# Mutating a minibinder against a GatB/YqeY domain-containing protein

The target is a GatB/YqeY domain-containing protein.

Target sequence: MSEIKMKLQNDLKNAMKTQDTFMRDVIRFLMSALKQIEVDERKELSDADIIKIIQKSLKQRDDASLAFKEAGRMDLYEKEMKEASILKAYLPEQLSDEALRAILSKHIQALGLSNMKEIGKLMGAVLSECEGVADGKRINAIAKELLA

Starting binder sequence: MSRRYTPEQEAALDEIEALVDALMRSSEASKRALGRALKFYFRERLLDADAIFEHVDLARRVYREAQ

Here is the predicted structure of the unmutated complex.
Amino acid sequence: MSEIKMKLQNDLKNAMKTQDTFMRDVIRFLMSALKQIEVDERKELSDADIIKIIQKSLKQRDDASLAFKEAGRMDLYEKEMKEASILKAYLPEQLSDEALRAILSKHIQALGLSNMKEIGKLMGAVLSECEGVADGKRINAIAKELLA
Amino acid sequence: MSRRYTPEQEAALDEIEALVDALMRSSEASKRALGRALKFYFRERLLDADAIFEHVDLARRVYREAQ
Repeated sequence: MSEIKMKLQNDLKNAMKTQDTFMRDVIRFLMSALKQIEVDERKELSDADIIKIIQKSLKQRDDASLAFKEAGRMDLYEKEMKEASILKAYLPEQLSDEALRAILSKHIQALGLSNMKEIGKLMGAVLSECEGVADGKRINAIAKELLA
Repeated sequence: MSRRYTPEQEAALDEIEALVDALMRSSEASKRALGRALKFYFRERLLDADAIFEHVDLARRVYREAQ
């Protein structure tokens, strides 16, 4: 069983024991989503698979929270932000800026990139390597700095 | 057919979709943004069958308050 799934199960047990209904509901929701994917794809999910699912959920929640804020529903915005903060705790330690810069610089050199119009090539090249351990906004910001 | 949802849960899911769609068809940009937000908010949350009735209640309240 993946380490992330074990942590989720333990945290669910603790949330039920302490009657933390908000935490319980967030964890149950994630675990239900993981189960659905395991059934649909007929496979047991690895930690790497679960990280991708959590990151997708976080992006979708960020998009929903911004839409709620745009619509003037700050109550729903705040709920989404709180749920997102709980889910972030299950992601592995993120790459430092120094480590991410090193990865991006390596690909820039390998591909011979020199300017901002090539940023799409750089982003495409690093997507899989940085998946799960660096936020796309961070990657893009540092890439812009390096190609400037 | 064998289903993950009871007829009552299916009706609630249909109502959520109808309320979201009604907001997204509004002539008011703020209601359309709210509809898009609810559609996205529910996209993965409706996988939790135990929460479906909570979600339809939320959708009803949001729709009513937007009027």

Every structure and binding effect described here is a computed prediction rather than a laboratory measurement.

## Phenylalanine 40 to aspartate

We begin by changing the binder's phenylalanine 40 to aspartate, and predicted binding is essentially unchanged. On helix 2, Phe40 only grazes the target's Gln60, Arg61 and Ala64, and Asp40 makes no lasting contact. The ring apparently contributes little. The starting design remains our reference, the best design so far.

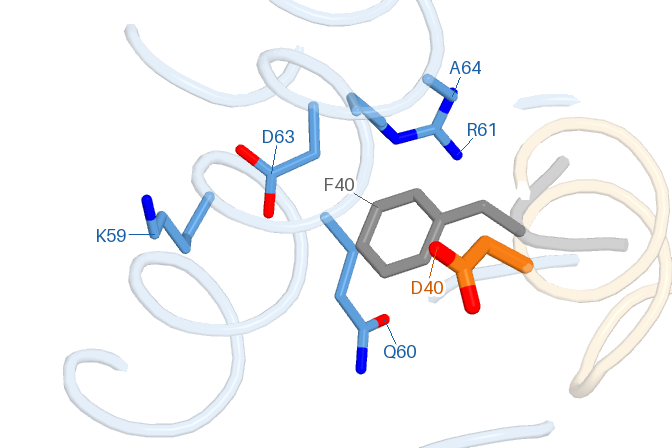
Phenylalanine 40 to aspartate, with the old side chain in gray, the new in orange, and target residues including Gln60, Arg61 and Ala64 in blue. Dashes in these pictures mark polar contacts in a single prediction; the text counts only contacts that most of the models share.

## Leucine 34 to methionine, phenylalanine 40 to methionine, glutamate 65 to valine

This mutant combines leucine 34 to methionine, phenylalanine 40 to methionine and glutamate 65 to valine, and it scores below the reference. Leu34 normally rests against the target's Phe68 and Ala71, while Glu65, on helix 3, forms a salt bridge with target Arg73. Valine cannot supply that charge, but the mutant's placement is uncertain and we cannot single out a cause.

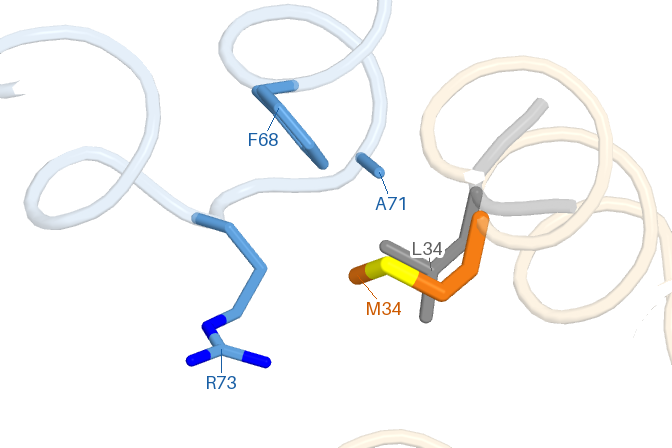
Leucine 34 to methionine, with target Phe68, Ala71 and Arg73.

## Alanine 37 to valine

Changing alanine 37 to valine is predicted to diminish binding. The methyl group of Ala37, on helix 2, lies against the target's Phe68. With valine there is no reliable bound arrangement, perhaps because a branched side chain needs more room than this spot offers.

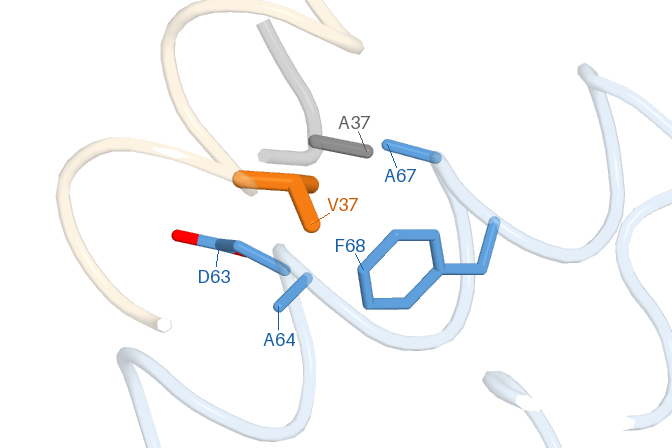
Alanine 37 to valine, with target Asp63, Ala64, Ala67 and Phe68.

## Alanine 37 to aspartate

Alanine 37 to aspartate gives a poorer predicted binder. Again the complex cannot be modelled with confidence. Aspartate is larger than alanine and would bring a charge against the target's Phe68 ring, so both crowding and lost hydration could contribute.

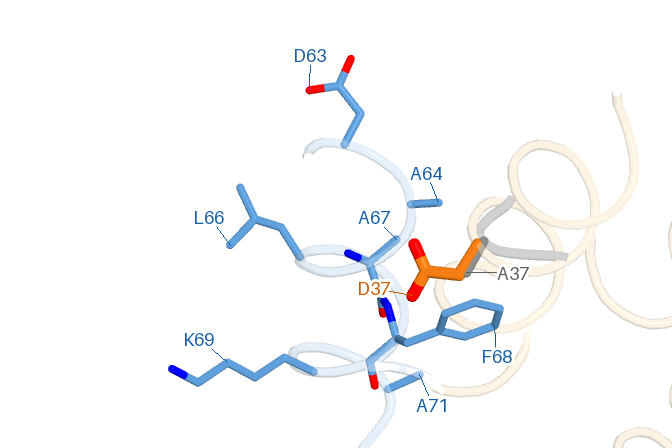
Alanine 37 to aspartate, laid onto the reference pose, with target Ala64, Ala67, Phe68 and their neighbors.

## Arginine 43 to lysine

Arginine 43 to lysine is predicted to boost binding. On helix 2, Arg43 has no persistent partner, whereas Lys43 brushes the target's Gln60. Elsewhere, binder Arg3 gains a hydrogen bond to target Gln36. The charge is conserved, and these modest changes do not clearly explain the gain. This mutant becomes the reference.

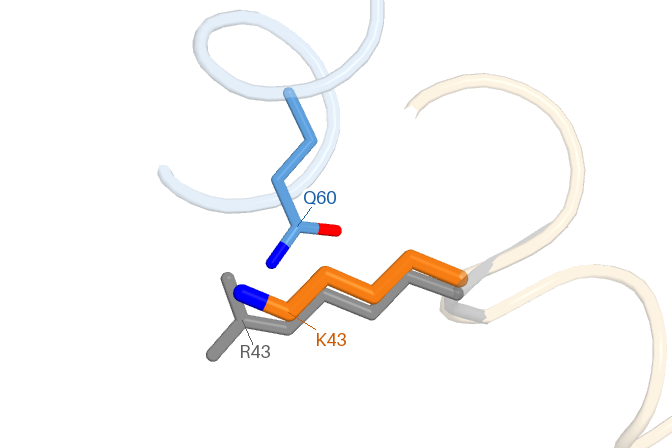
Arginine 43 to lysine, with target Gln60.

## Lysine 43 to histidine, arginine 45 to asparagine, valine 62 to methionine

Now take lysine 43 to histidine, arginine 45 to asparagine and valine 62 to methionine together: the mutant scores level with the reference. The binder shifts, and His43 meets the target's Phe29. Arg45's salt bridges to target Glu80 and Glu83 give way to a hydrogen bond from Asn45 to target Lys79. Where Val62 skims target Arg73 and Leu76, the longer Met62 settles against both and reaches Phe68.

New packing may offset the lost charge pairing, though the Arg3 hydrogen bond also disappears and other contacts rearrange. We keep the reference.

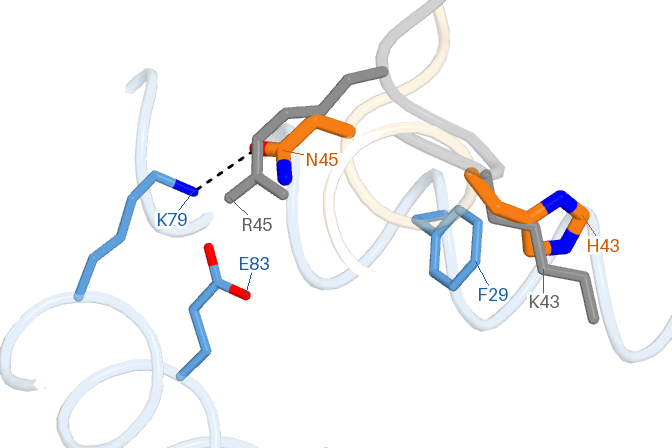
Arginine 45 to asparagine and lysine 43 to histidine, with the old binder laid onto the new pose beside target Phe29, Lys79 and Glu83.

## Alanine 37 to phenylalanine

For alanine 37 to phenylalanine, the predicted effect is strongly negative. In the reference, Ala37 nestles against the target's Ala67 and Phe68. The mutant has no dependable docking position, which suggests that a ring cannot fit where the methyl group sits.

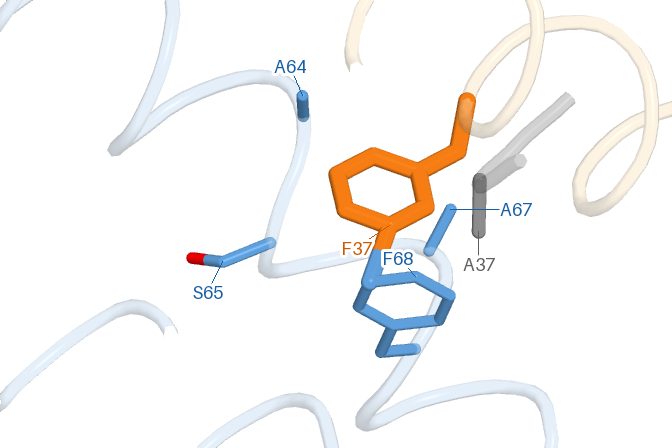
Alanine 37 to phenylalanine, with target Ala64, Ser65, Ala67 and Phe68.

## Alanine 37 to glycine

Alanine 37 to glycine is predicted to boost binding greatly. Gly37 gives up alanine's packing and only lightly contacts the target's Ala64, Ala67 and Phe68. Yet the interface grows around it: binder Ala33 now leans on target Glu70, Lys43 on target Gln60, and Asp48 on target Ser32.

Glycine usually costs a helix some stability, but removing the methyl group may let helix 2 seat better against the target. We carry Gly37 forward in a new reference.

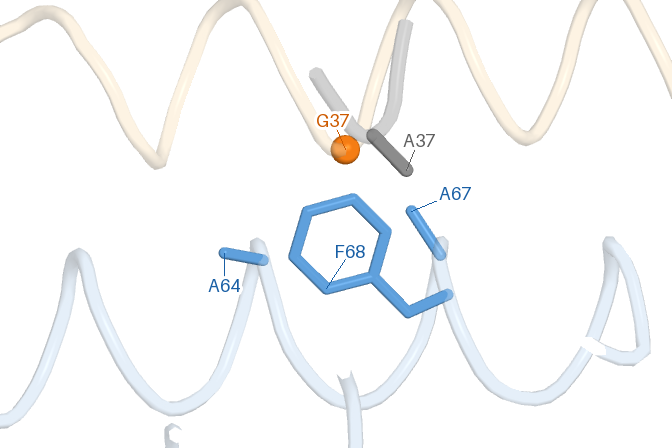
Alanine 37 to glycine, with target Ala64, Ala67 and Phe68.

## Glutamate 28 to aspartate, phenylalanine 40 to aspartate, histidine 55 to glutamine

With glutamate 28 to aspartate, phenylalanine 40 to aspartate and histidine 55 to glutamine, we get a better predicted binder. Loop position 28 has no stable target contact either way. Phe40 by now rests on the target's Asp63 and Ala64; Asp40 keeps the Ala64 contact but puts like charges near each other at Asp63. On helix 3, Gln55 just reaches target Phe29, where His55 had no regular partner.

Binder Ser30 also gains a hydrogen bond to the backbone of target Ala71, while Asp48 loses its Ser32 contact. Asp40 alone was neutral earlier, and no single mutation can take the credit. All three enter the reference.

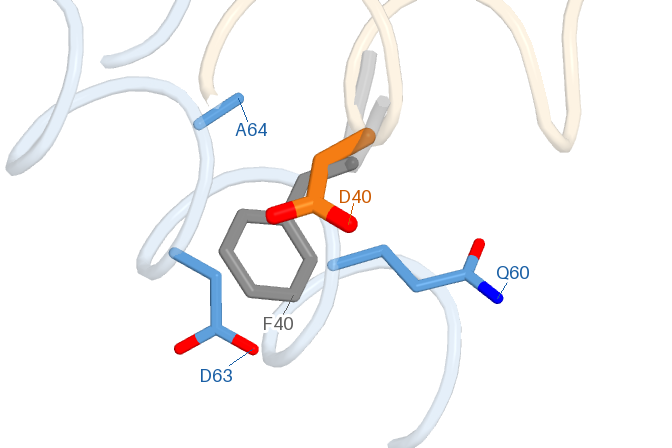
Phenylalanine 40 to aspartate, with target Gln60, Asp63 and Ala64.

## Alanine 33 to phenylalanine

Alanine 33 to phenylalanine is expected to hurt binding badly. Ala33 lies one helical turn from Gly37, against the target's Glu70 and Ala71. The mutant cannot be placed reliably, so this stretch of helix 2 probably runs too close to the target for a ring.

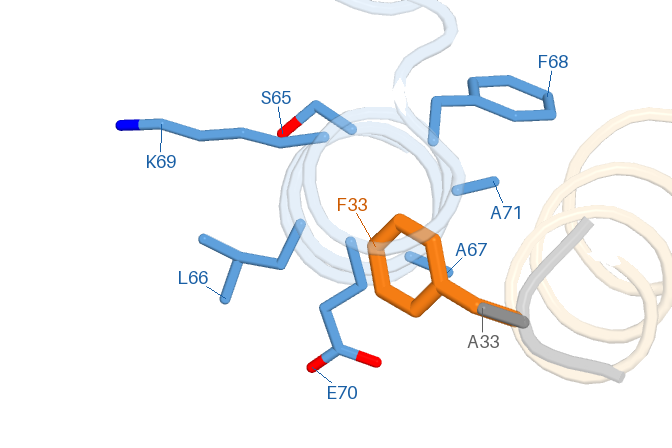
Alanine 33 to phenylalanine, laid onto the reference pose, with target Ser65 through Ala71.

## Glutamate 65 to tryptophan

The glutamate 65 to tryptophan mutant scores far below the reference. Glu65 pairs with Arg73 in a target loop, and with tryptophan the bound position becomes uncertain. Both mutants lacking this carboxylate fare worse, consistent with a useful salt bridge, although tryptophan's bulk may also matter.

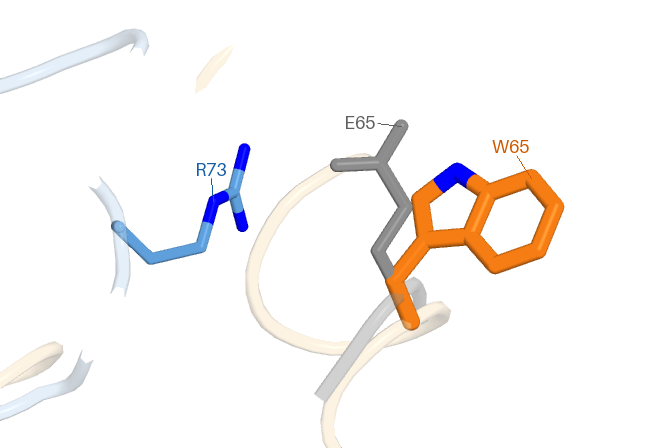
Glutamate 65 to tryptophan, laid onto the reference pose, with target Arg73.

## Leucine 38 to glycine

Leucine 38 to glycine makes a much poorer predicted binder. Leu38 presses against the target's Phe68, and without it no convincing complex emerges. Glycine removes that hydrophobic contact and, directly after Gly37, may loosen the helix. The benefit of trimming a side chain does not carry over to its neighbor.

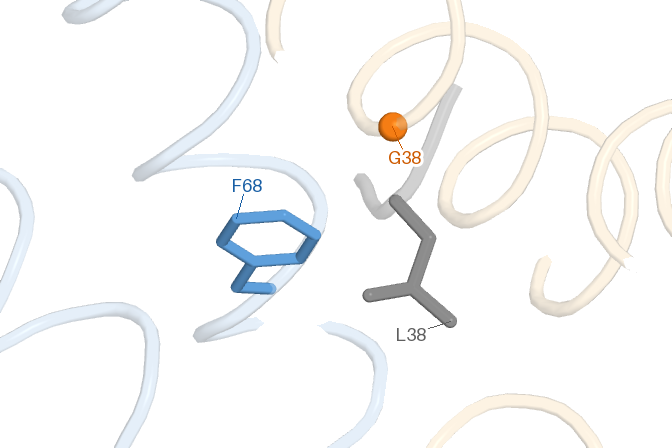
Leucine 38 to glycine, with target Phe68.

## Glutamate 44 to alanine

Glutamate 44 to alanine is expected neither to help nor to hurt. On helix 2, Glu44 lies against the target's Phe29, hydrogen-bonds to its Ser57 and forms a salt bridge with its Arg61. Ala44 makes only glancing contact with target Phe29, Gln60 and Arg61, and binder Tyr41 trades its hydrogen bond to target Lys79 for packing.

Perhaps glutamate's polar contacts only just repay the cost of shedding water. The reference keeps Glu44.

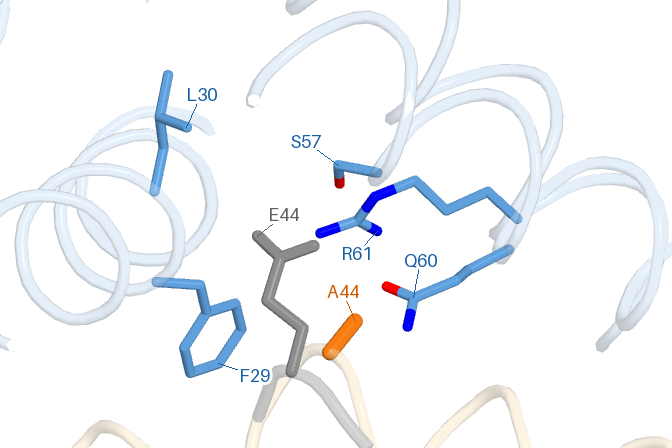
Glutamate 44 to alanine, with target Phe29, Leu30, Ser57, Gln60 and Arg61.

## Serine 30 to tryptophan

Serine 30 to tryptophan is predicted to diminish binding sharply. Ser30, on helix 2, hydrogen-bonds to the backbone of the target's Ala71. Trp30 instead lies against target Arg73 and Leu76, with the binder in a different pose. The large ring seems to find contacts only by disrupting the existing fit.

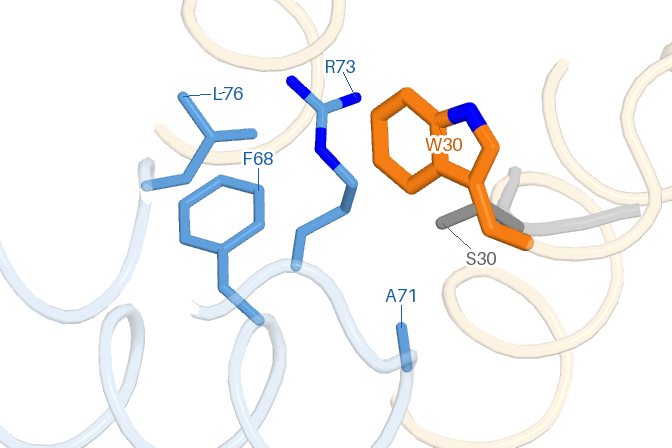
Serine 30 to tryptophan, with the old binder laid onto the new pose beside target Phe68, Ala71, Arg73 and Leu76.

## Tyrosine 41 to threonine, aspartate 48 to glutamine, valine 62 to aspartate

Combining tyrosine 41 to threonine, aspartate 48 to glutamine and valine 62 to aspartate has a large negative predicted effect. Tyr41 covers the target's Phe68 and Glu80 and hydrogen-bonds to its Lys79; the shorter Thr41 scarcely reaches the surface. In the binder's loop, Gln48 still contacts target Phe29 but loses Asp48's salt bridge to target Arg28.

Asp62 gains a salt bridge to target Arg73 at the expense of valine's contact with target Leu76. Binder Leu47 and Ala51 also lose their packing on target Ala33 and Phe29, respectively. The losses plausibly outweigh the new charge pair, but we cannot apportion them.

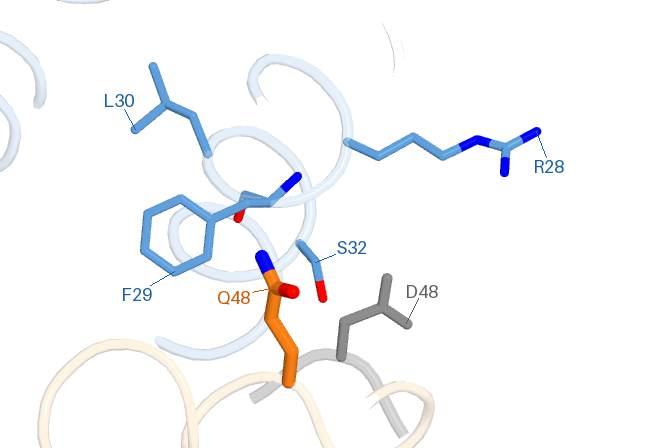
Aspartate 48 to glutamine, with target Arg28, Phe29, Leu30 and Ser32.

## Glycine 37 to tryptophan

With glycine 37 to tryptophan, the mutant scores far below the reference. Glycine's light contacts give way to tryptophan packing along the target's Asp63, Leu66, Ala67 and Glu70, with a hydrogen bond to Glu70. But the binder docks differently, presumably because the original arrangement has no space for the ring. A well-connected side chain need not make a better interface.

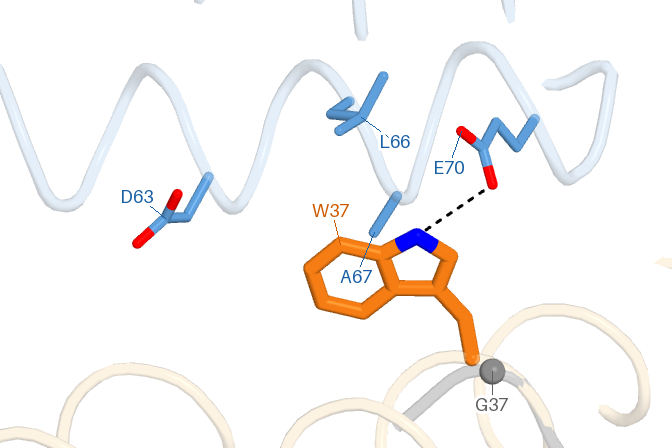
Glycine 37 to tryptophan, with the old binder laid onto the new pose beside target Asp63, Leu66, Ala67 and Glu70.

## Glycine 37 to isoleucine, lysine 43 to serine, glutamine 55 to methionine

Together, glycine 37 to isoleucine, lysine 43 to serine and glutamine 55 to methionine are expected to hurt binding severely. The reference has Lys43 against the target's Gln60 and Gln55 grazing its Phe29; the mutant's contacts are too uncertain to read. Crowding by Ile37 would fit the other results at that position, though this mutant does not isolate it.

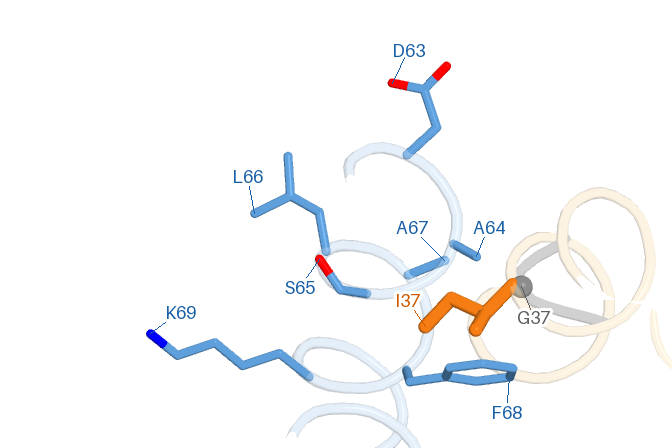
Glycine 37 to isoleucine, laid onto the reference pose, with target Asp63 through Lys69.

## Arginine 45 to tyrosine

Arginine 45 to tyrosine gives a far poorer predicted binder, with no well-defined docking position. Arg45 lies against the target's Phe29 and forms salt bridges with its Glu80 and Glu83, despite the positive target residues Arg61 and Lys79 nearby. Tyrosine loses the charge, but so did asparagine in a combination that held level. The rigid ring may therefore be part of the problem.

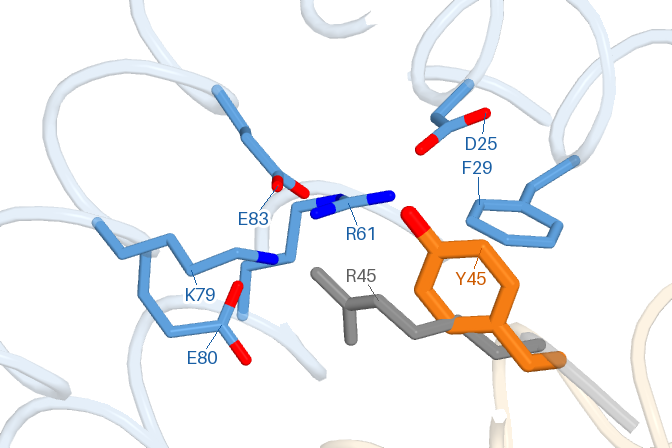
Arginine 45 to tyrosine, laid onto the reference pose, with target residues including Phe29, Glu80 and Glu83.

## What this target wants from a binder

The best design carries glutamate 28 to aspartate, alanine 37 to glycine, phenylalanine 40 to aspartate, arginine 43 to lysine and histidine 55 to glutamine. It is a far better predicted binder than the start, and its interface is modelled with confidence.

Final binder sequence: MSRRYTPEQEAALDEIEALVDALMRSSDASKRALGRGLKDYFKERLLDADAIFEQVDLARRVYREAQ

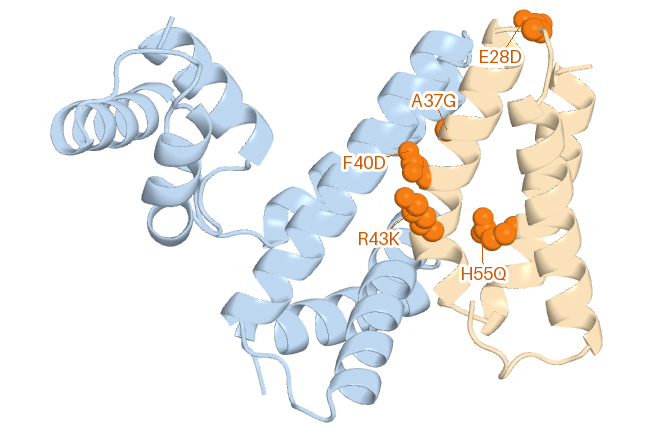
The final complex, with the target in pale blue, the binder in pale orange and the side chains that differ from the start as orange spheres.

Above all, the predictions favor a close fit between binder helix 2 and the target's Ala64 to Ala71 stretch. That means glycine at binder position 37 and small residues at 30 and 33, with Ser30 bonding to the target backbone. Around the target's Phe68, they favor keeping hydrophobic side chains: Leu38 on direct evidence, and Leu34 and Tyr41 on the evidence of combined mutations. Nearby, binder Val62 covers target Leu76.

They also favor keeping complementary charges: binder Glu65 against target Arg73 and, less certainly, Arg45 against target Glu80 and Glu83, and Asp48 against target Arg28. Binder positions 44, 45, 48 and 51 gather around the target's Phe29. Lysine is preferred to arginine at binder position 43, while positions 40 and 44 tolerate smaller side chains.

What the predictions disfavor is bulk at binder positions 30, 33 and 37, an aromatic ring in place of Arg45 or Glu65, and stripping Leu38 away from the target's Phe68.